The binder covered a surface of bacterial general stress protein 26 made of a few strands and the loops and short helices around them. It was a patch of mixed character, with aliphatic and aromatic side chains lying among polar groups and exposed backbone.

The target sequence was: MDQTTALRLSRELIAAVPAAYLTTINAGVDFPETRAMLNLRNPALYPGLAAVFAGFGDDLGTYFSTNTSSPKVGQVTADPRACVYYCQPSDWHGLTLQGRLELVEDPALKAALWQPGWEMYYPAGVGDPDYALLRFRPVRAKFYHQLSVCTMDLAEHSA

The starting design, a minibinder of 63 residues, was: SVEERKERKRKPGEERLKELQKELKEVKKELKKSGGDKELKKRVKLLEQLITVVKIMINNLDN

Predicted starting complex, target first:
């Protein structure tokens, strides 16, 4: 499978699923830790974010909303290495992304990613101290679909 | 406290989850009566994804 086809299928997979599975390094116990995260790249769930992700370029980078008070934010601060996994087992389709997380401090970007109804989770709104935004920048991907496997080195989009 | 704030966030999420699960059950009944209406299939899929979203948000308080 060529890389162009693997990237197209990867974008299709990401668009189809409700969750991304984020692995962080838990430095406190020296093991990786995985949990489900909102897949903000899903256009059925977040149609208003298409322009944000179009401006992100051609890589498979993403953002994650979460809670500042959650263990994962402390983990990212201690060690930014991360893995993001998307899958649809019914089609034996999966994508592993390896890269780094960073905590977003820019208020304009936090506001741009904010979704209506998140007041239920962050009662003070965009300025809620428990509203945290993580940016994920992948450098490597591994894709499988059926019995085919492809490894991709991704261009790093720095400022 | 941190635990009191988390409990305040869990309760609205659990209420929303119950609402979505009730709506999903109702829409699935209508889908079965319709013999597979395409718009009802899309609604079922969207409701299942919204339920997943609420579960993730509740769990993320502690993950």
């Amino acid at each position: 499978m060529d890389q162009t086809t693997a990237l197209r299928l990867s974008r299709e997979l990401i668009a189809a699923v409700p969750a991304a599975y984020l692995t962080t390094i838990n430095a406190g116990v020296d093991f990786p830790e995985t949990r489900a995260m909102l897949n903000l790249r899903n256009p059925a769930l977040y149609p208003g974010l298409a322009a944000v992700f179009a401006g992100f370029g051609d890589d498979l980078g993403t953002y994650f909303s979460t809670n500042t008070s959650s263990p994962k934010v402390g983990q990212v601060t201690a060690d930014p290495r991360a893995c993001v996994y998307y899958c649809q087992p019914s089609d034996w389709h999966g994508l592993t992304l390896q890269g780094r997380l960073e905590l977003v401090e820019d208020p304009a970007l936090k506001a741009a990613l904010w979704q209506p109804g998140w007041e239920m989770y962050y009662p003070a709104g965009v300025g809620d101290p428990d509203y945290a935004l993580l940016r994920f920048r992948p450098v490597r991907a591994k894709f499988y679909h059926q019995l085919s496997v492809c490894t991709m080195d991704l261009a790093e989009h720095s400022a | 406290s941190v635990e009191e704030r988390k409990e305040r966030k869990r309760k609205p999420g659990e209420e929303r989850l119950k609402e979505l699960q009730k709506e999903l059950k109702e829409v699935k009944k209508e889908l079965k009566k319709s013999g597979g209406d395409k718009e009802l299939k899309k609604r079922v899929k969207l409701l299942e994804q919204l339920i997943t979203v609420v579960k993730i948000m509740i769990n993320n308080l502690d993950n």

The binder's second helix lay across the target's Pro18, Ala19, Ala36, Met37, Leu38 and Leu45, while its first helix met Met120, Tyr121 and Asp130. All structures and effects on binding described here were computed, and none was tested by experiment. Each step changed the best design so far, called the template, and was judged against it.

The first step combined I56F and M57W, and was predicted to destabilize the complex severely. In the binder's second helix, Ile56 had rested on the target's Ala19, Ala36, Met37 and Leu38, and Met57 on Leu38, Tyr121 and Tyr122. With two aromatic rings in their place, the model could not position the binder reliably, perhaps for lack of room.

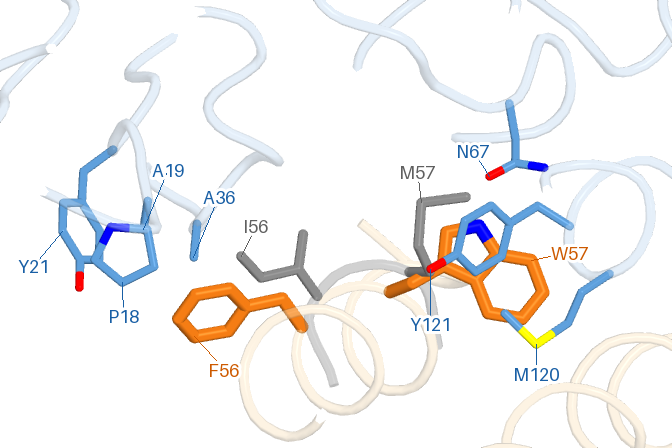
I56F and M57W, with old side chains in gray, new ones in orange and target residues, including Ala19, Ala36 and Tyr121, in blue. Each close-up shows one of several predicted models, with close polar atoms joined by dashes; the description keeps to bonds found in a majority of the models.

T52W, M57F and N63R gave a design expected to be a weaker binder. Trp52 added the target's Ala19 to an existing contact with Pro18, but Phe57 lost Leu38. At the binder's C terminus, Arg63 stayed against the target's Arg35, pairing like charges, and gave up the backbone hydrogen bonds to Lys72.

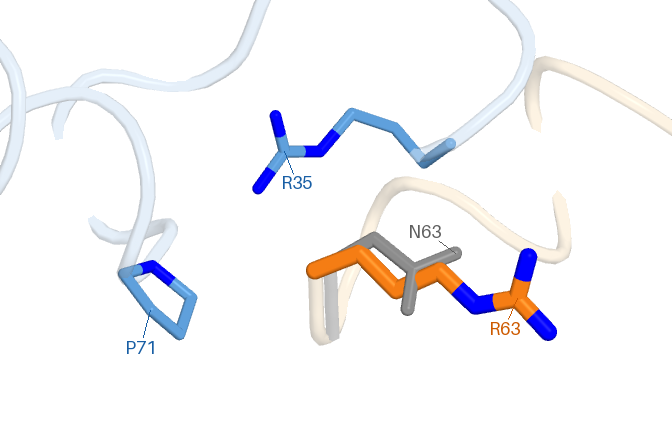
N63R beside the target's Arg35 and Pro71.

With I56L and D62M, the design was far less likely to bind, by the model. Leucine matches isoleucine in size but branches farther from the backbone, and it missed the target's Ala19 and Met37. The binder's Asn60 also lost its hydrogen bonds to Ala36 and Lys72. Since position 62 had only grazed the target, the altered shape at 56 was the likelier cause.

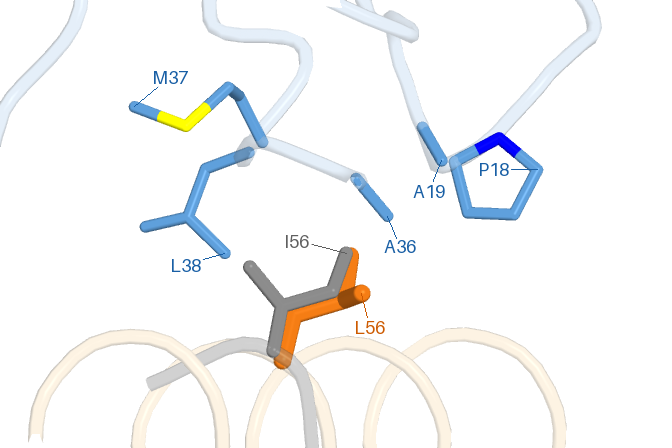
I56L among the target's Ala19, Ala36, Met37 and Leu38.

The pairing of Q49S and V54W was predicted to be harmless but no improvement. The short Ser49 gave up the target's Pro18 and a hydrogen bond to the Ala16 backbone, while Trp54 reached Met120. Gains and losses may have canceled, and the starting design remained the template.

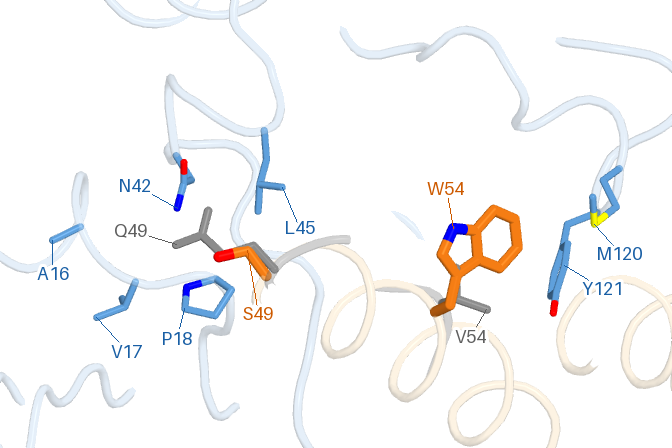
Q49S and V54W with the target's Ala16, Pro18, Leu45 and Met120.

G13D with Q49E was predicted to be harmful. Asp13, in the binder's first helix, gained a hydrogen bond to the target's Tyr121. Glu49 kept its packing but lacked the amide hydrogens needed to donate a bond to the Ala16 backbone. Because serine had also lost that bond without net harm, the new negative charges were a more plausible cost.

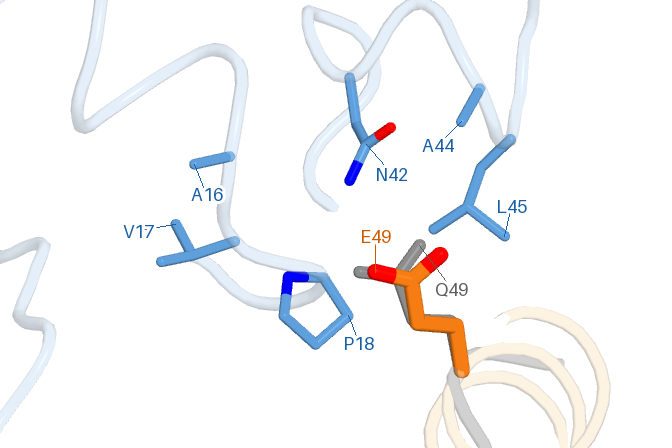
Q49E near the target's Ala16, Pro18 and Leu45.

After K9Q, I56V and D62N, the design was about as likely to bind as before, by the model. Gln9 exchanged a salt bridge with the target's Asp130 for a hydrogen bond to the Tyr121 backbone, and Asn62 stayed peripheral. Val56 missed Ala19 but held Ala36, Met37 and Leu38, suggesting that this site accepted a smaller residue branched at the beta carbon, as isoleucine is.

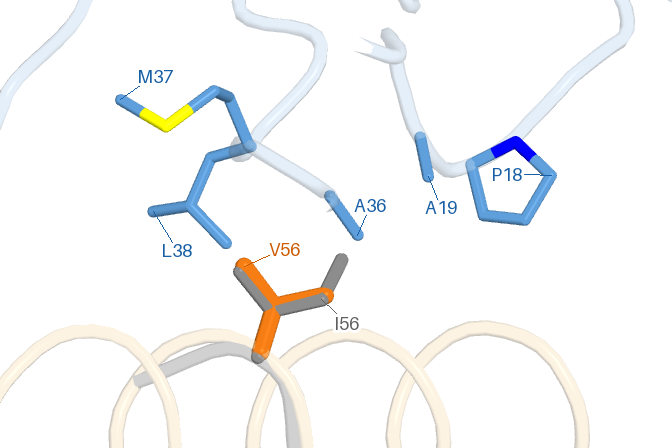
I56V against the target's Ala36, Met37 and Leu38.

R16K, L46Y and V53L were likewise predicted to be neutral. Lys16 still lay on the target's Met120, Tyr46 found no lasting partner, and Leu53 covered Leu38 and Leu45 as valine had. The binder's Gln49 and Leu50 lost contacts, without evident cost.

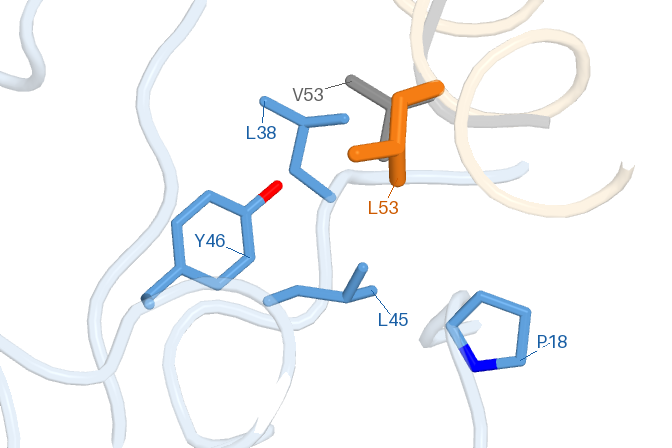
V53L beside the target's Leu38 and Leu45.

The next step, L61F with N63Q, was expected to leave binding strength about the same. Phe61 settled against the target's Asn67, which leucine had only brushed. Gln63 retained Arg35 and one hydrogen bond to Lys72, while the binder's Asn60 supplied another.

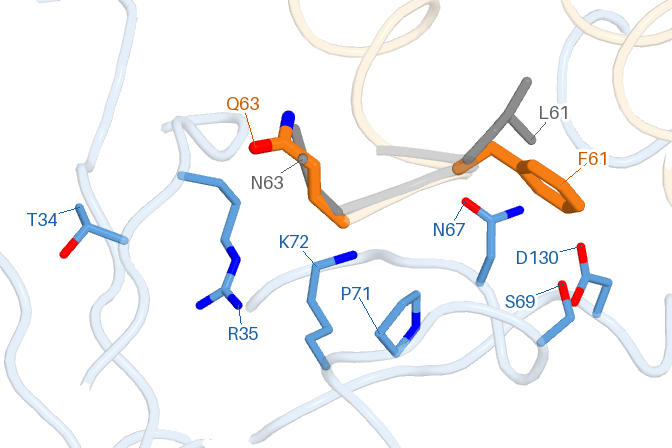
L61F and N63Q with the target's Arg35, Asn67 and Lys72.

R5M and L61I were predicted to stabilize the complex, and this design became the template. Near the binder's N terminus, Arg5 had made no lasting contact, whereas the flexible, uncharged Met5 packed against the target's Asp130. Ile61 remained at the fringe of Asn67 and Ser70. The new packing offered one explanation, although neither change was tried alone.

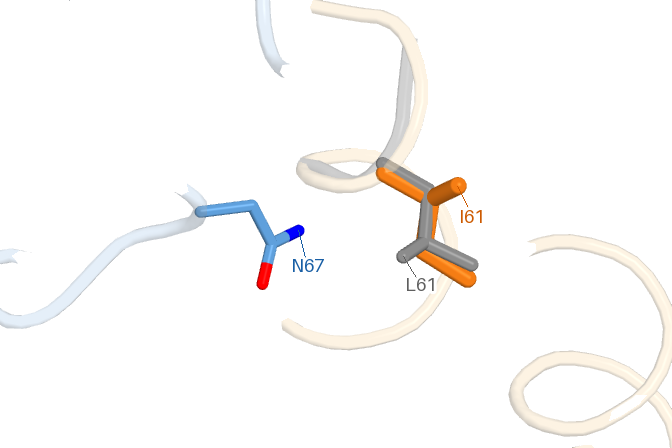
L61I near the target's Asn67.

Adding R16H and M57Q produced what was expected to be a stronger binder, and both were carried forward. His16 lay against the target's Met120, which Arg16 no longer held in the template. Gln57 touched Leu38 and Tyr121 just as methionine had, so its contacts revealed no advantage, though a neutral amide may have suited the polar edge of the tyrosine.

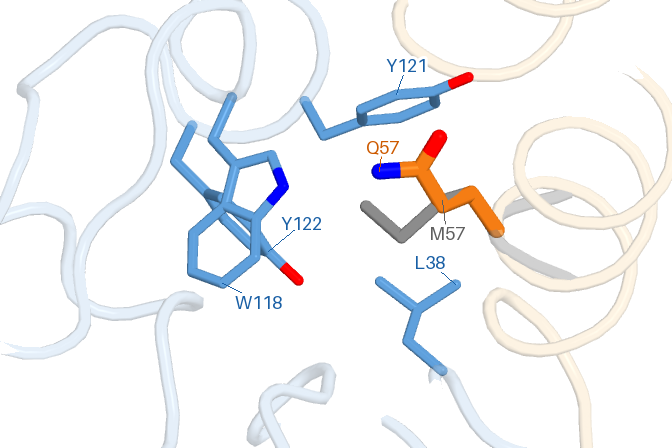
M57Q among the target's Leu38, Trp118, Tyr121 and Tyr122.

P12W, I56T and N63V together were predicted to be harmless, and the template stayed as it was. Trp12 spread over the target's Met120 and Tyr121, while the binder's His16 lost Met120 and Val63 lost the bond to Lys72. Thr56, also beta-branched, kept the same partners as valine had, hinting that shape mattered more there than strict hydrophobicity.

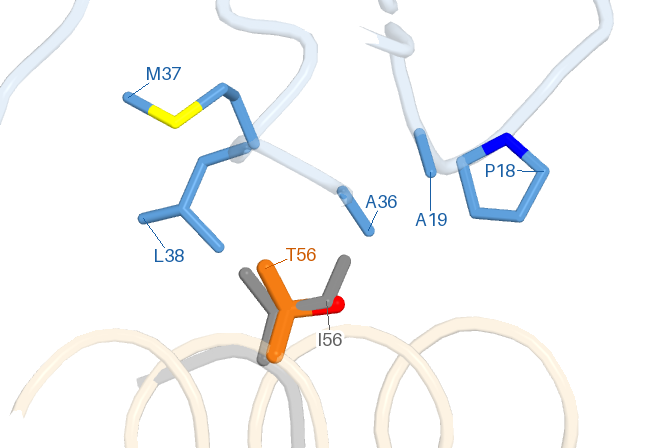
I56T against the target's Ala36, Met37 and Leu38.

A design carrying P12I and V53H was less likely to bind, by the model. Ile12 retained the target's Met120, and His53 even added a hydrogen bond to Tyr46. However, the binder's Lys9 came away from Tyr121 and its Ile56 from Ala19, as if the imidazole ring, or the loss of proline, had shifted the helices.

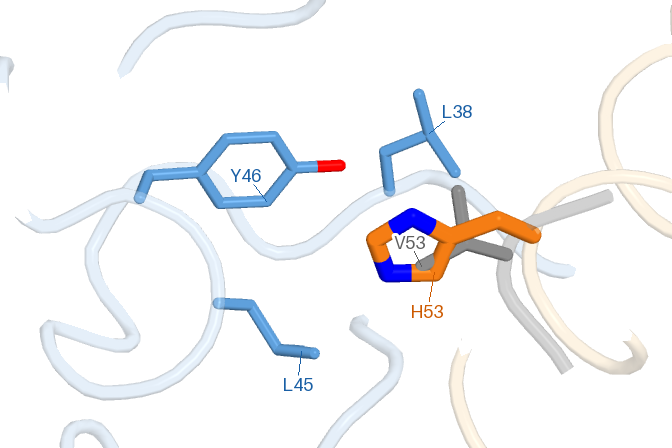
V53H with the target's Leu38, Leu45 and Tyr46.

K9L with V54R was predicted to be very harmful. In this template the binder's Lys9 formed a salt bridge with the target's Asp130, packed on Tyr121, and donated hydrogen bonds to Asn67 and the Tyr121 backbone. Leucine, with no polar tip, touched only Pro123. Arg54 did bond to Tyr121, but that apparently could not replace the lost network.

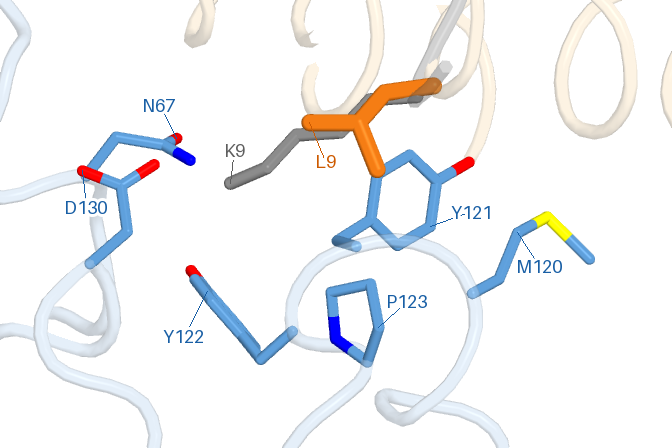
K9L amid the target's Asn67, Tyr121, Pro123 and Asp130.

The combination of V54T, I56F and D62T was expected to make a much weaker binder. Both threonines remained marginal, while Phe56 kept the target's Ala19 and Ala36 but lost Met37 and Leu38. The binder's Met5 and Lys9 shed contacts too, consistent with a ring too large to let the binder sit closely.

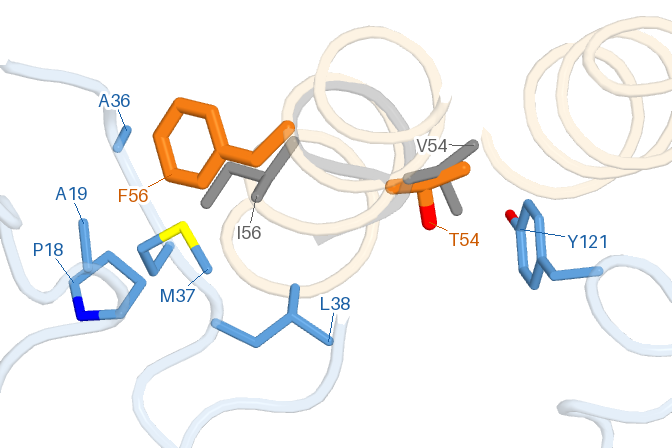
I56F and V54T with the target's Ala19, Ala36, Met37, Leu38 and Tyr121.

Q57D and D62T were predicted to destabilize the complex. Asp57 still touched the target's Leu38 and Tyr121, and Thr62 still skimmed Pro71, although the binder's Asn63 lost Arg35. The contacts explained little, but a carboxylate beside leucine would pay a price for shedding its water.

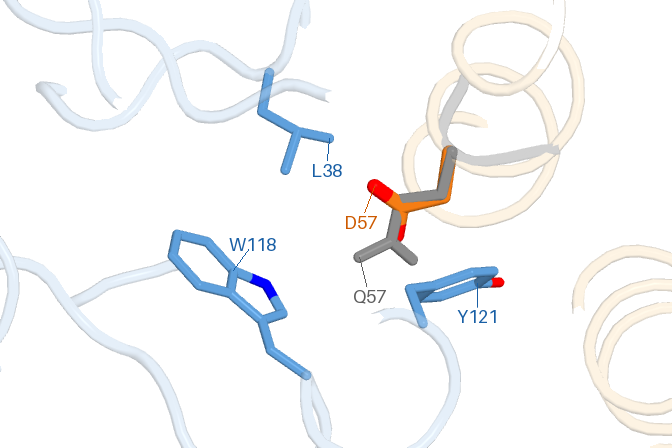
Q57D near the target's Leu38, Trp118 and Tyr121.

M5K and H16Y left the design less likely to bind, by the model. Tyr16 preserved the contact with the target's Met120, but Lys5, like the original arginine, failed to engage Asp130 despite its complementary charge. The binder's Lys9 also lost both hydrogen bonds, suggesting that Met5 had helped to seat the first helix.

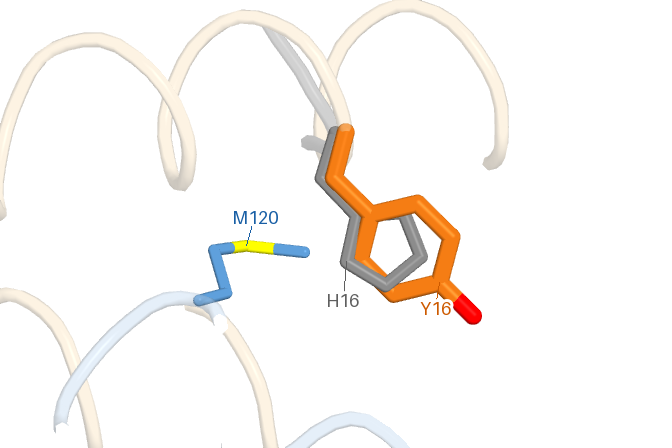
H16Y beside the target's Met120.

L46Q with D62P was predicted to destabilize the complex greatly. Leu46 had only skirted the target's Ala44 and Leu45, and glutamine held neither. Pro62 stayed at the edge of Pro71, but proline lacks a backbone amide hydrogen and may have distorted the end of the helix. Farther away, the binder's Met5 and Lys9 lost contacts.

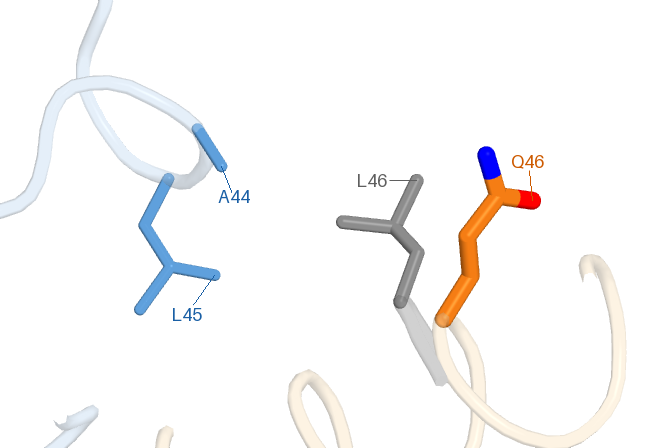
L46Q near the target's Ala44 and Leu45.

K6R, V53A and N59D were predicted to be helpful, and gave the new template. Arg6 reached a hydrogen bond with the backbone of the target's Ser69, and Asp59 came just within reach of the oppositely charged Arg35. Ala53 surrendered most of valine's packing, yet the binder's Gln49 gained a hydrogen bond to Asn42. The smaller side chain may have let the helix settle, though the three effects could not be separated.

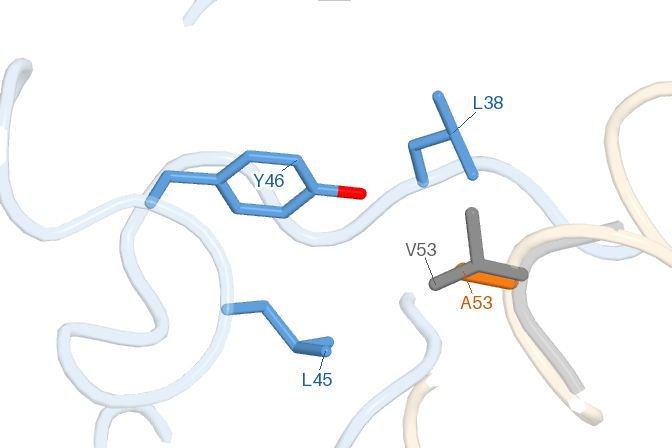
V53A with the target's Leu38, Leu45 and Tyr46.

With E15A, E48Q and T52V, the design was expected to be neither a stronger nor a weaker binder, and the changes were not kept. Positions 15 and 48 had no lasting partner before or after, and Val52 lay on the target's Pro18 as the similarly shaped threonine had.

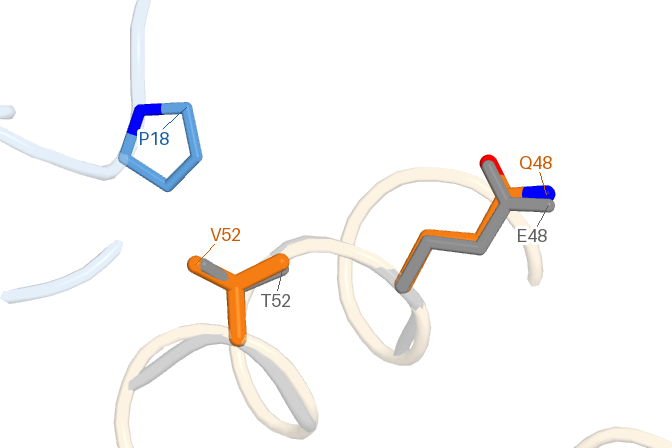
T52V and E48Q with the target's Pro18.

The best design therefore carried R5M, K6R, R16H, V53A, M57Q, N59D and L61I. Its interface was modeled with confidence, and it was expected to be a far stronger binder than the starting design.

Its sequence was: SVEEMRERKRKPGEEHLKELQKELKEVKKELKKSGGDKELKKRVKLLEQLITAVKIQIDNIDN

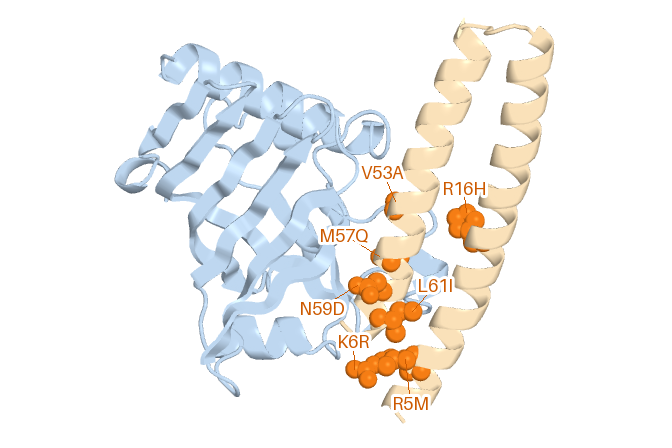
The final complex, with the target in pale blue, the binder in pale orange and the side chains that differ from the start as orange spheres.

The predictions favored a compact, beta-branched residue at binder position 56, over the target's Ala36, Met37 and Leu38, with isoleucine also reaching Ala19. Beside it they favored neutral glutamine at 57 and a small residue at 53, flanked by the amides of Gln49 and Asn60, which bonded to the target's backbone. On the first helix they favored a polar tip at 9, with lysine linking the target's Asn67, Tyr121 and Asp130, together with methionine at 5, arginine at 6 and histidine at 16.

Because changes always came in groups, these preferences remained inferences. The designs predicted to fare poorly argued against leucine or phenylalanine at binder position 56, an aromatic ring or aspartate at 57, histidine at 53, leucine at 9 and proline at 62. Overall, the predictions favored a close fit of modest side chains in the center, with well-placed hydrogen bonds around it.